# Side-chain swaps in a minibinder against a YbjN domain-containing protein

The target, from a YbjN domain-containing protein of a Rhodobiaceae bacterium: MITRLVAATVFMIFAGNLAHAENLTADNPESIAAAIRDMGYRAEMTTDSKGKPKIASSAEGVNFSIYFYGCDEKNLGCDSIQLQAGFDFNKGLPDSVATDWNSRKRYAKAAMTKDGDPIIRFDVNLDKDGVSRSNFEDTFKIWSLLLVQFKQHIGWKG

The starting 90-residue minibinder: MSDSSGLTEAYLRAFEQMIAELEFLGMDTTDARELLAAFADGDDDAFLALLSLERDYEEAVARHGGPTEEDKARLRAKLRRRNRRRRARQ

In silico complex, binder last:
Amino acid sequence: MITRLVAATVFMIFAGNLAHAENLTADNPESIAAAIRDMGYRAEMTTDSKGKPKIASSAEGVNFSIYFYGCDEKNLGCDSIQLQAGFDFNKGLPDSVATDWNSRKRYAKAAMTKDGDPIIRFDVNLDKDGVSRSNFEDTFKIWSLLLVQFKQHIGWKG
Amino acid sequence: MSDSSGLTEAYLRAFEQMIAELEFLGMDTTDARELLAAFADGDDDAFLALLSLERDYEEAVARHGGPTEEDKARLRAKLRRRNRRRRARQ
């Protein structure tokens, strides 16, 4: 009798967790942070200057942020994310660094600050039912590979 | 090989090993090797196709100890379609 009660309780808990953990949404920022941690990377939940969710992360020796967009006035129910890494150079780089990257590469795009500091950004739509965990894992793997390629492209030594 | 080129080379070795295993198991890997060459040449769509193949192979191993003949036929057809779409964008 006790064994069946315990098994039933455990089943309902596991079933709920399994159903909840399959798709990743911007509406649930922790689901994204958890997926990144499960891949073996640092992911810390924080907020941006407007109180929206933000994830601080790193890969391939690069610190980066994941910003959340399409949030309501309570900073909930977000519908998309942007992965972003910035690189500070003592002297600025020419704008052609970004345009040359953008002409050859898919997925993540480059921009330059007014001071000539390159930025790489990757926008991901996670509206509605979001994406499967395996879909997001592939997104993160391509992001990680592009960070390596971008460091080489800009000549970043750190 | 621990610098930034090290990650690309690590993926190349892993994908080559997977493709060699599929060849040993009797699968025609012509399309997989075309994707591998494209990835080596910087094609990020080829990278994603190879990640998808790796996932499908790992699932077949977990489920049956390796891909069935039906799995191999499905994988070949999928890889052929991905190559056609990639080439059409070139």

The site centers on a target helix whose nonpolar I142, L145 and V148 lie among D138, K141, Q149 and Q152, with loops adding E60, K105, R106 and Y107. The binder meets it with L7 from helix 1 and D44, D45, F47, L48, L51 and R55 from helix 3. All structures and binding outcomes here are computed predictions, not measurements.

## G6P, D44N, L48V and N83Q

Carrying these swaps, the binder is predicted to bind better than the start, and it becomes the current lead. N44 trades a salt bridge with target K105 for a hydrogen bond to Q149, while the smaller V48 still meets target Y107 and I142. The pose shifts, bringing binder F39 against target L145. Positions 6 and 83 make no lasting contact, and no swap can be credited alone.

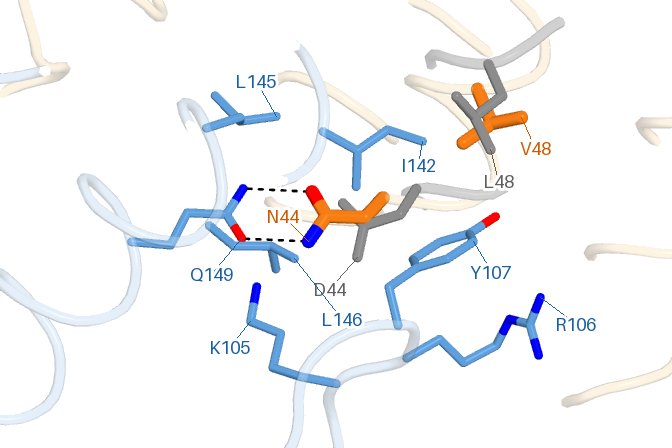
D44N and L48V, with old side chains gray and new ones orange, near target K105, Y107, I142 and Q149 in blue. These views use one predicted model apiece and draw its polar contacts as dashes; only those that persist from model to model count as bonds in the text.

## M18I and R55Y

The takeaway for this pair is that predicted binding deteriorates, so the lead stands. Binder R55 forms salt bridges with target E137 and D138 and a hydrogen bond to the S134 backbone. The uncharged tyrosine keeps none of these, which plausibly explains the decline, and hydrogen bonds elsewhere break as the binder moves. Position 18 lies off the interface.

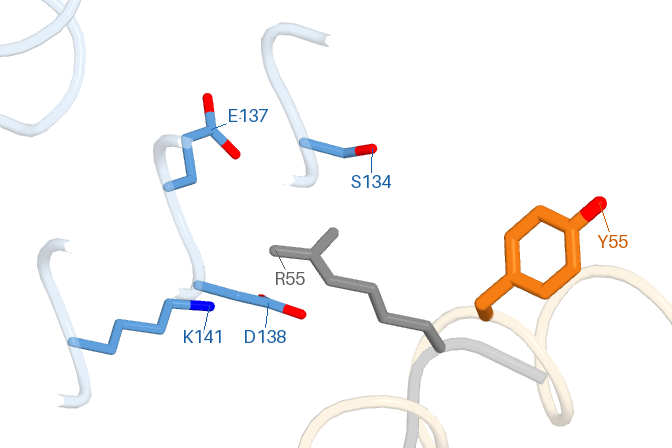
R55Y beside target S134, E137, D138 and K141.

## S5L, G42Y and R55N

The predicted call on this mutant is greatly reduced binding. N55 hydrogen-bonds to target D138 but cannot replace arginine's salt bridges. In the binder's loops, Y42 gives up glycine's backbone hydrogen bond to target K105 for glancing contacts, while L5 adds contact with target Q152. The polar losses seem to outweigh that gain.

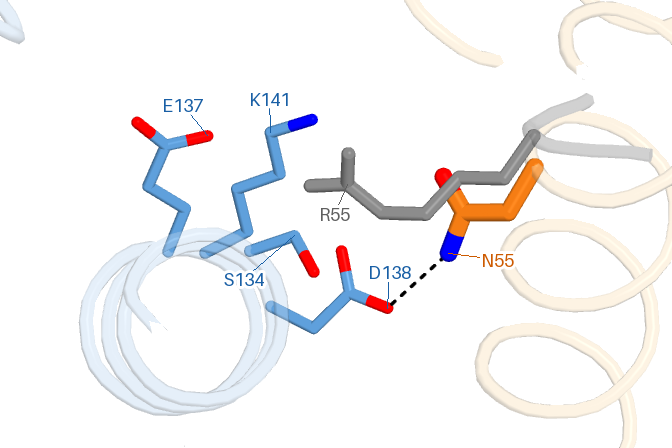
R55N with target S134, E137, D138 and K141.

## D3S, S5G, F47Q and R55V

One would expect this mutant to bind far more weakly than the current lead. It has no reliable modeled pose, so only the old contacts offer clues. F47Q puts a polar amide where a ring covers target I142 and L145, and R55V removes the charge facing E137 and D138. The loop swaps alter residues that meet target Q152 and V148.

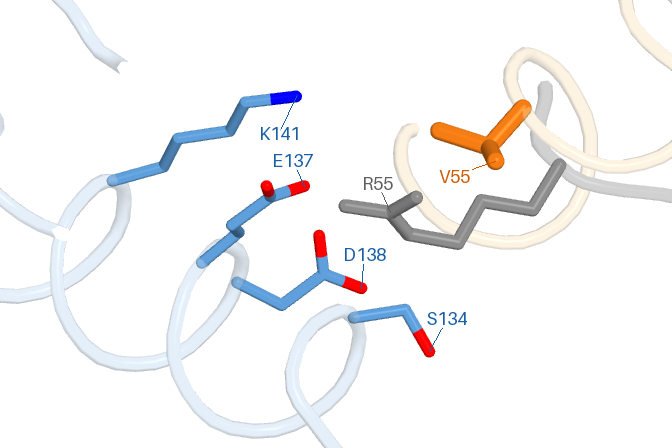
R55V, laid onto the earlier design's pose, near target S134, E137, D138 and K141.

## S5A and L7M

With these swaps, the binder is impaired in predicted binding relative to the current lead. M7 retains leucine's contacts with target E60, S144 and L145, but both it and A5 lose hold of V148. Uncovering that nonpolar side chain is a likely cost.

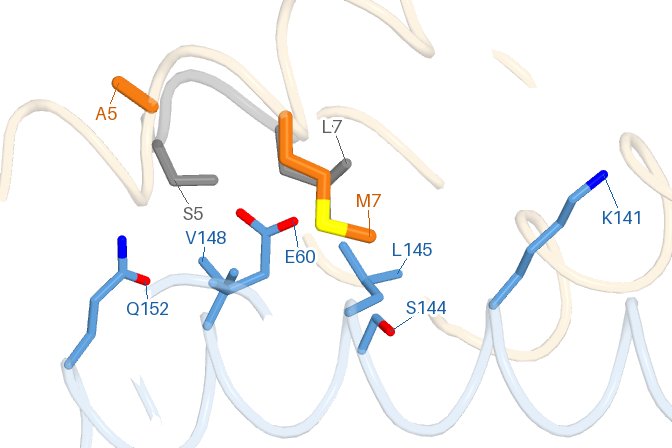
L7M and S5A near target E60, S144, L145 and V148.

## T8L, D45Y and L51Y

The upshot here is that predicted binding deteriorates sharply, and the binder's placement becomes uncertain. D45Y removes the carboxylate that pairs with target R106 and hydrogen-bonds to Y107. L51Y may crowd target D138 and K141 with its larger ring. Binder T8 only grazes target L145, so it has less contact to lose.

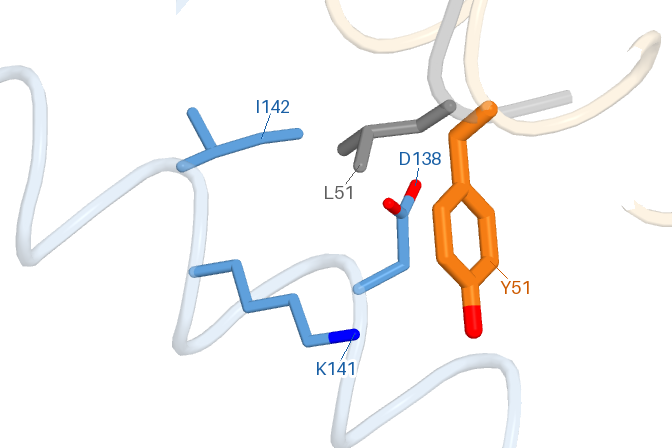
L51Y beside target D138, K141 and I142.

## M27E and D71Q

For this pair the prediction is enhanced binding, and the mutant becomes the current lead. Neither loop position 27 nor position 71 in helix 4 holds a target contact, before or after. The pose shifts, and binder G42 and D45 even lose their hydrogen bonds to target K105 and Y107. The contacts do not explain the gain.

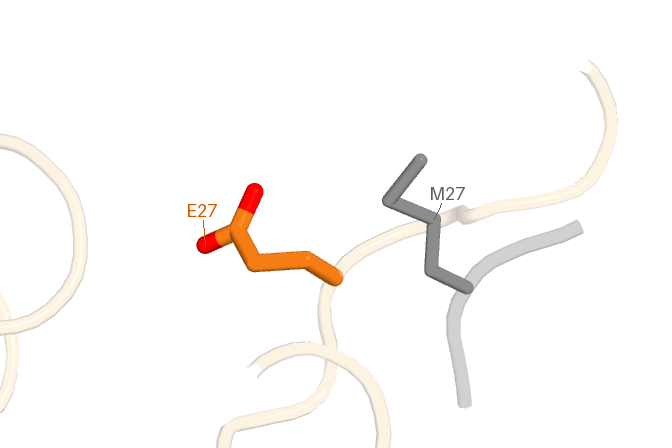
M27E, with no target residue close enough to draw.

## D3Y, S5L and F47Y

This mutant is expected to bind much more weakly than the current lead. Y47 keeps the ring's contacts and adds a hydrogen bond to the target's K141 backbone, but the binder shifts, and L7 leaves target E60, S144 and L145 as binder Y11 moves in. Position 3 loses its backbone hydrogen bond to target Q152, which L5 only brushes. New hydrogen bonds apparently fail to repay the lost contacts.

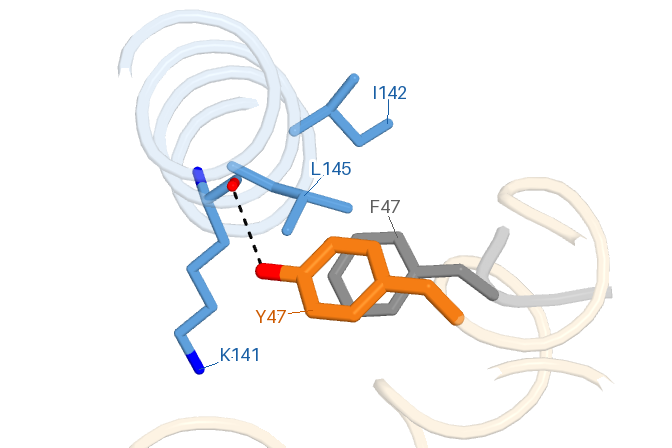
F47Y against target K141, I142 and L145.

## E16D, K78E and L79V

Bearing these swaps, the binder improves in predicted binding and takes over as the current lead. Position 16 in helix 1 and positions 78 and 79 in helix 4 have no persistent target contact in either form. An effect through overall charge or the binder's own fold is conceivable, but the interface offers no explanation.

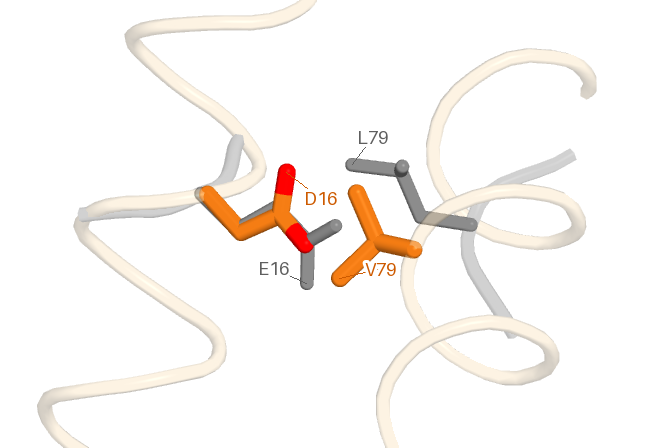
E16D and L79V, with no target residue near enough to show.

## S2N, L7E, D45E and F47I

The verdict on this set is that predicted binding falls steeply. E7 finds a salt bridge with target K151 but abandons E60, S144 and L145, suggesting that a carboxylate ill suits a nonpolar patch beside an acid. The smaller I47 loses target K141. E45 preserves the salt bridge to target R106, and position 2 stays free.

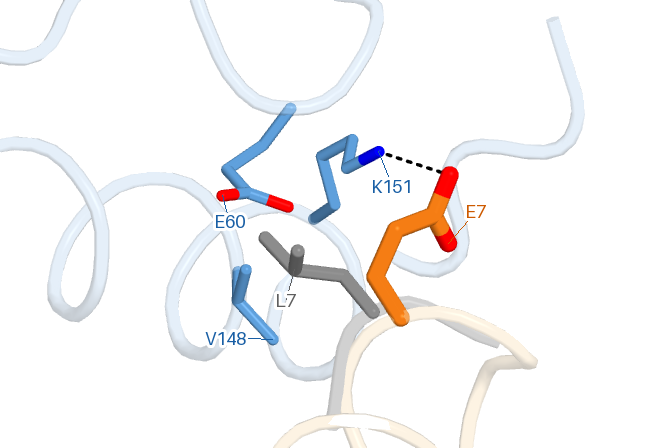
L7E, with the old binder laid onto the new pose, near target E60, V148 and K151.

## L7K, Y11N, F39Y and N44M

The computed call is a large reduction in binding, with no dependable pose. L7K brings charge to the position covering target L145 and V148, and Y11N removes the ring lying against target K141. F39Y in helix 2 adds a hydroxyl near L145, while M44 cannot reproduce the amide's hydrogen bond to target Q149. Any of these could contribute.

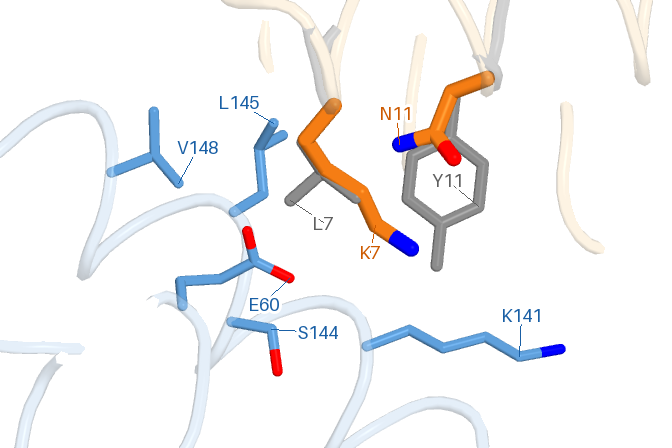
L7K and Y11N, laid onto the earlier design's pose, near target E60, K141, L145 and V148.

## S2A, L7M, Y11F and L51F

One would expect far weaker binding from this mutant than from the current lead. M7 reaches target E60 and S144 but misses L145 and V148, again suggesting that branched leucine fits better. F11 keeps its contact with target K141, F51 adds one there, and A2 makes none. Preserving nonpolar character is evidently not enough, though the blame cannot be apportioned.

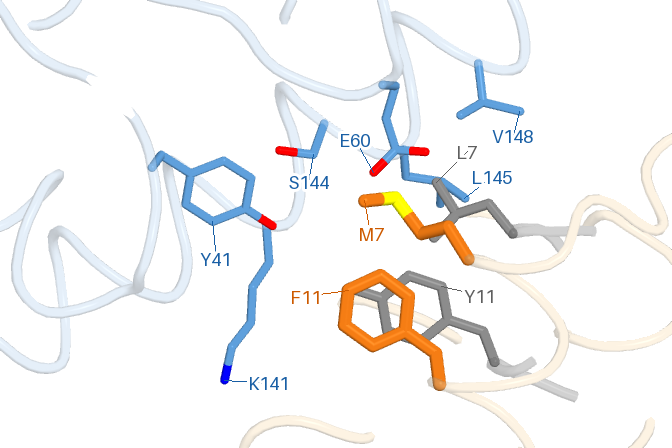
L7M and Y11F among target E60, K141, S144, L145 and V148.

## L7T, N44Q and F47I

Carrying this trio, the binder is severely impaired in predicted binding and cannot be placed with confidence. Threonine and isoleucine offer less nonpolar surface than L7 and F47, which both rest on target L145. The longer Q44 may also misplace the amide that bonds to target Q149.

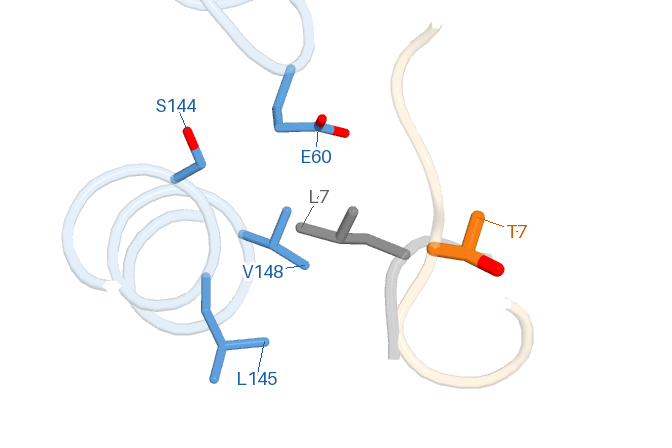
L7T, laid onto the earlier design's pose, near target E60, S144, L145 and V148.

## D3T, S5Q, N44Q and F47Y

The takeaway for these swaps is a large loss of predicted binding. Q44 turns from target Q149 to K105 and R106. Y47 again bonds to the target's K141 backbone, and again the pose shifts and binder L7 leaves its patch. Q5 gains a firmer contact with target Q152 while T3 loses a faint one, which seems little compensation.

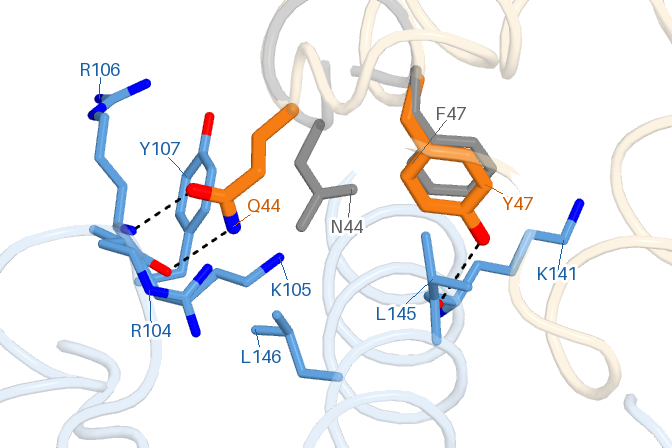
N44Q and F47Y near target K105, R106, Y107, K141 and L145.

## S2N, D45L, F47M and V48D

The prediction for this mutant is strongly reduced binding, without a trustworthy pose. D45L removes the charge paired with target R106, while V48D puts a charge against Y107 and I142, where shedding its water would probably be costly. F47M also gives up the aromatic ring. Binder S2 has no stable contact to lose.

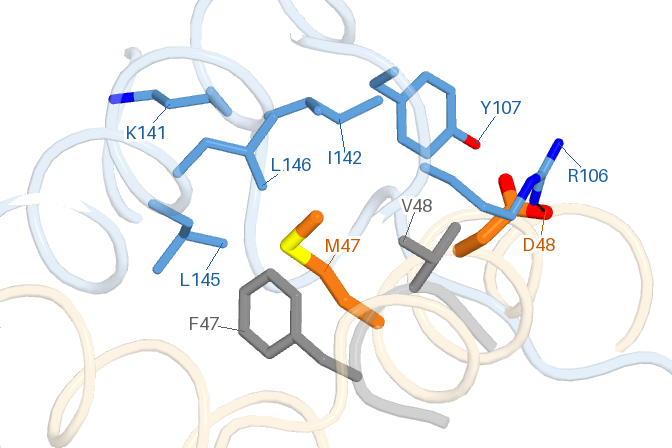
F47M and V48D near target Y107, K141, I142 and L145.

## S2T and F47Y

This pair is expected to bind far more weakly than the current lead. T2 merely skims target Q152, making F47Y the likelier cause. Y47 bonds to the target's K141 backbone and binder E54 gains a salt bridge with K141, yet binder L7, Y11 and L51 lose contact with target S144, K141 and I142, respectively. Accommodating the hydroxyl seems to loosen the surrounding fit.

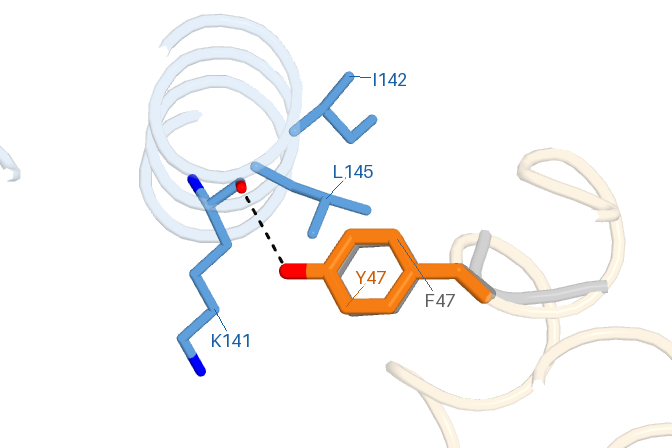
F47Y beside target K141, I142 and L145.

## What the target wants from a binder

The best design carries G6P, E16D, M27E, D44N, L48V, D71Q, K78E, L79V and N83Q. It is predicted to bind far better than the start, with a confidently modeled interface.

Its sequence: MSDSSPLTEAYLRAFDQMIAELEFLGEDTTDARELLAAFADGDNDAFVALLSLERDYEEAVARHGGPTEEQKARLRAEVRRRQRRRRARQ

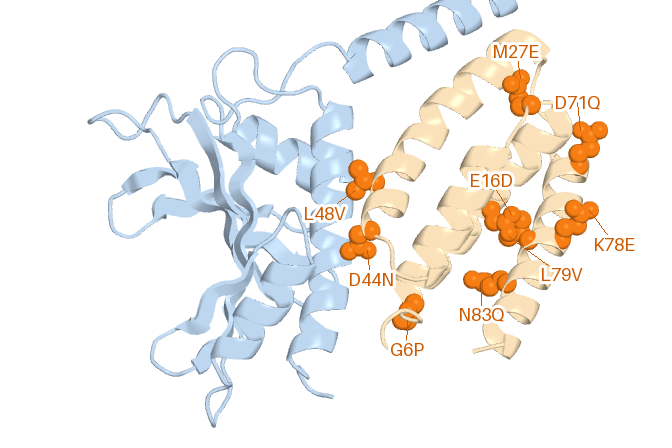
The final complex, with the target pale blue, the binder pale orange and side chains that differ from the start as orange spheres.

The predictions favor a closely fitted nonpolar cover over target I142, L145 and V148. On the binder, that means leucine at 7 and phenylalanine at 47, supported by F39, compact aliphatic residues at 48 and 51, and the ring of Y11 against target K141. At the rim, they favor a short amide at 44 for target Q149 and an acid at 45 for target R106. Arginine is worth keeping at 55: every mutant replacing it fares worse, although its early salt bridges are not among the final contacts.

The swaps to avoid are charged, polar or methionine side chains at 7, tyrosine or nonaromatic residues at 47, charge at 48 and aromatic bulk at 51. Each appears only alongside other swaps, so these are inferences from groups. Throughout, predicted gains come with modest changes at the interface or changes away from it, while new polar bonds fail to help when the nonpolar fit is disturbed.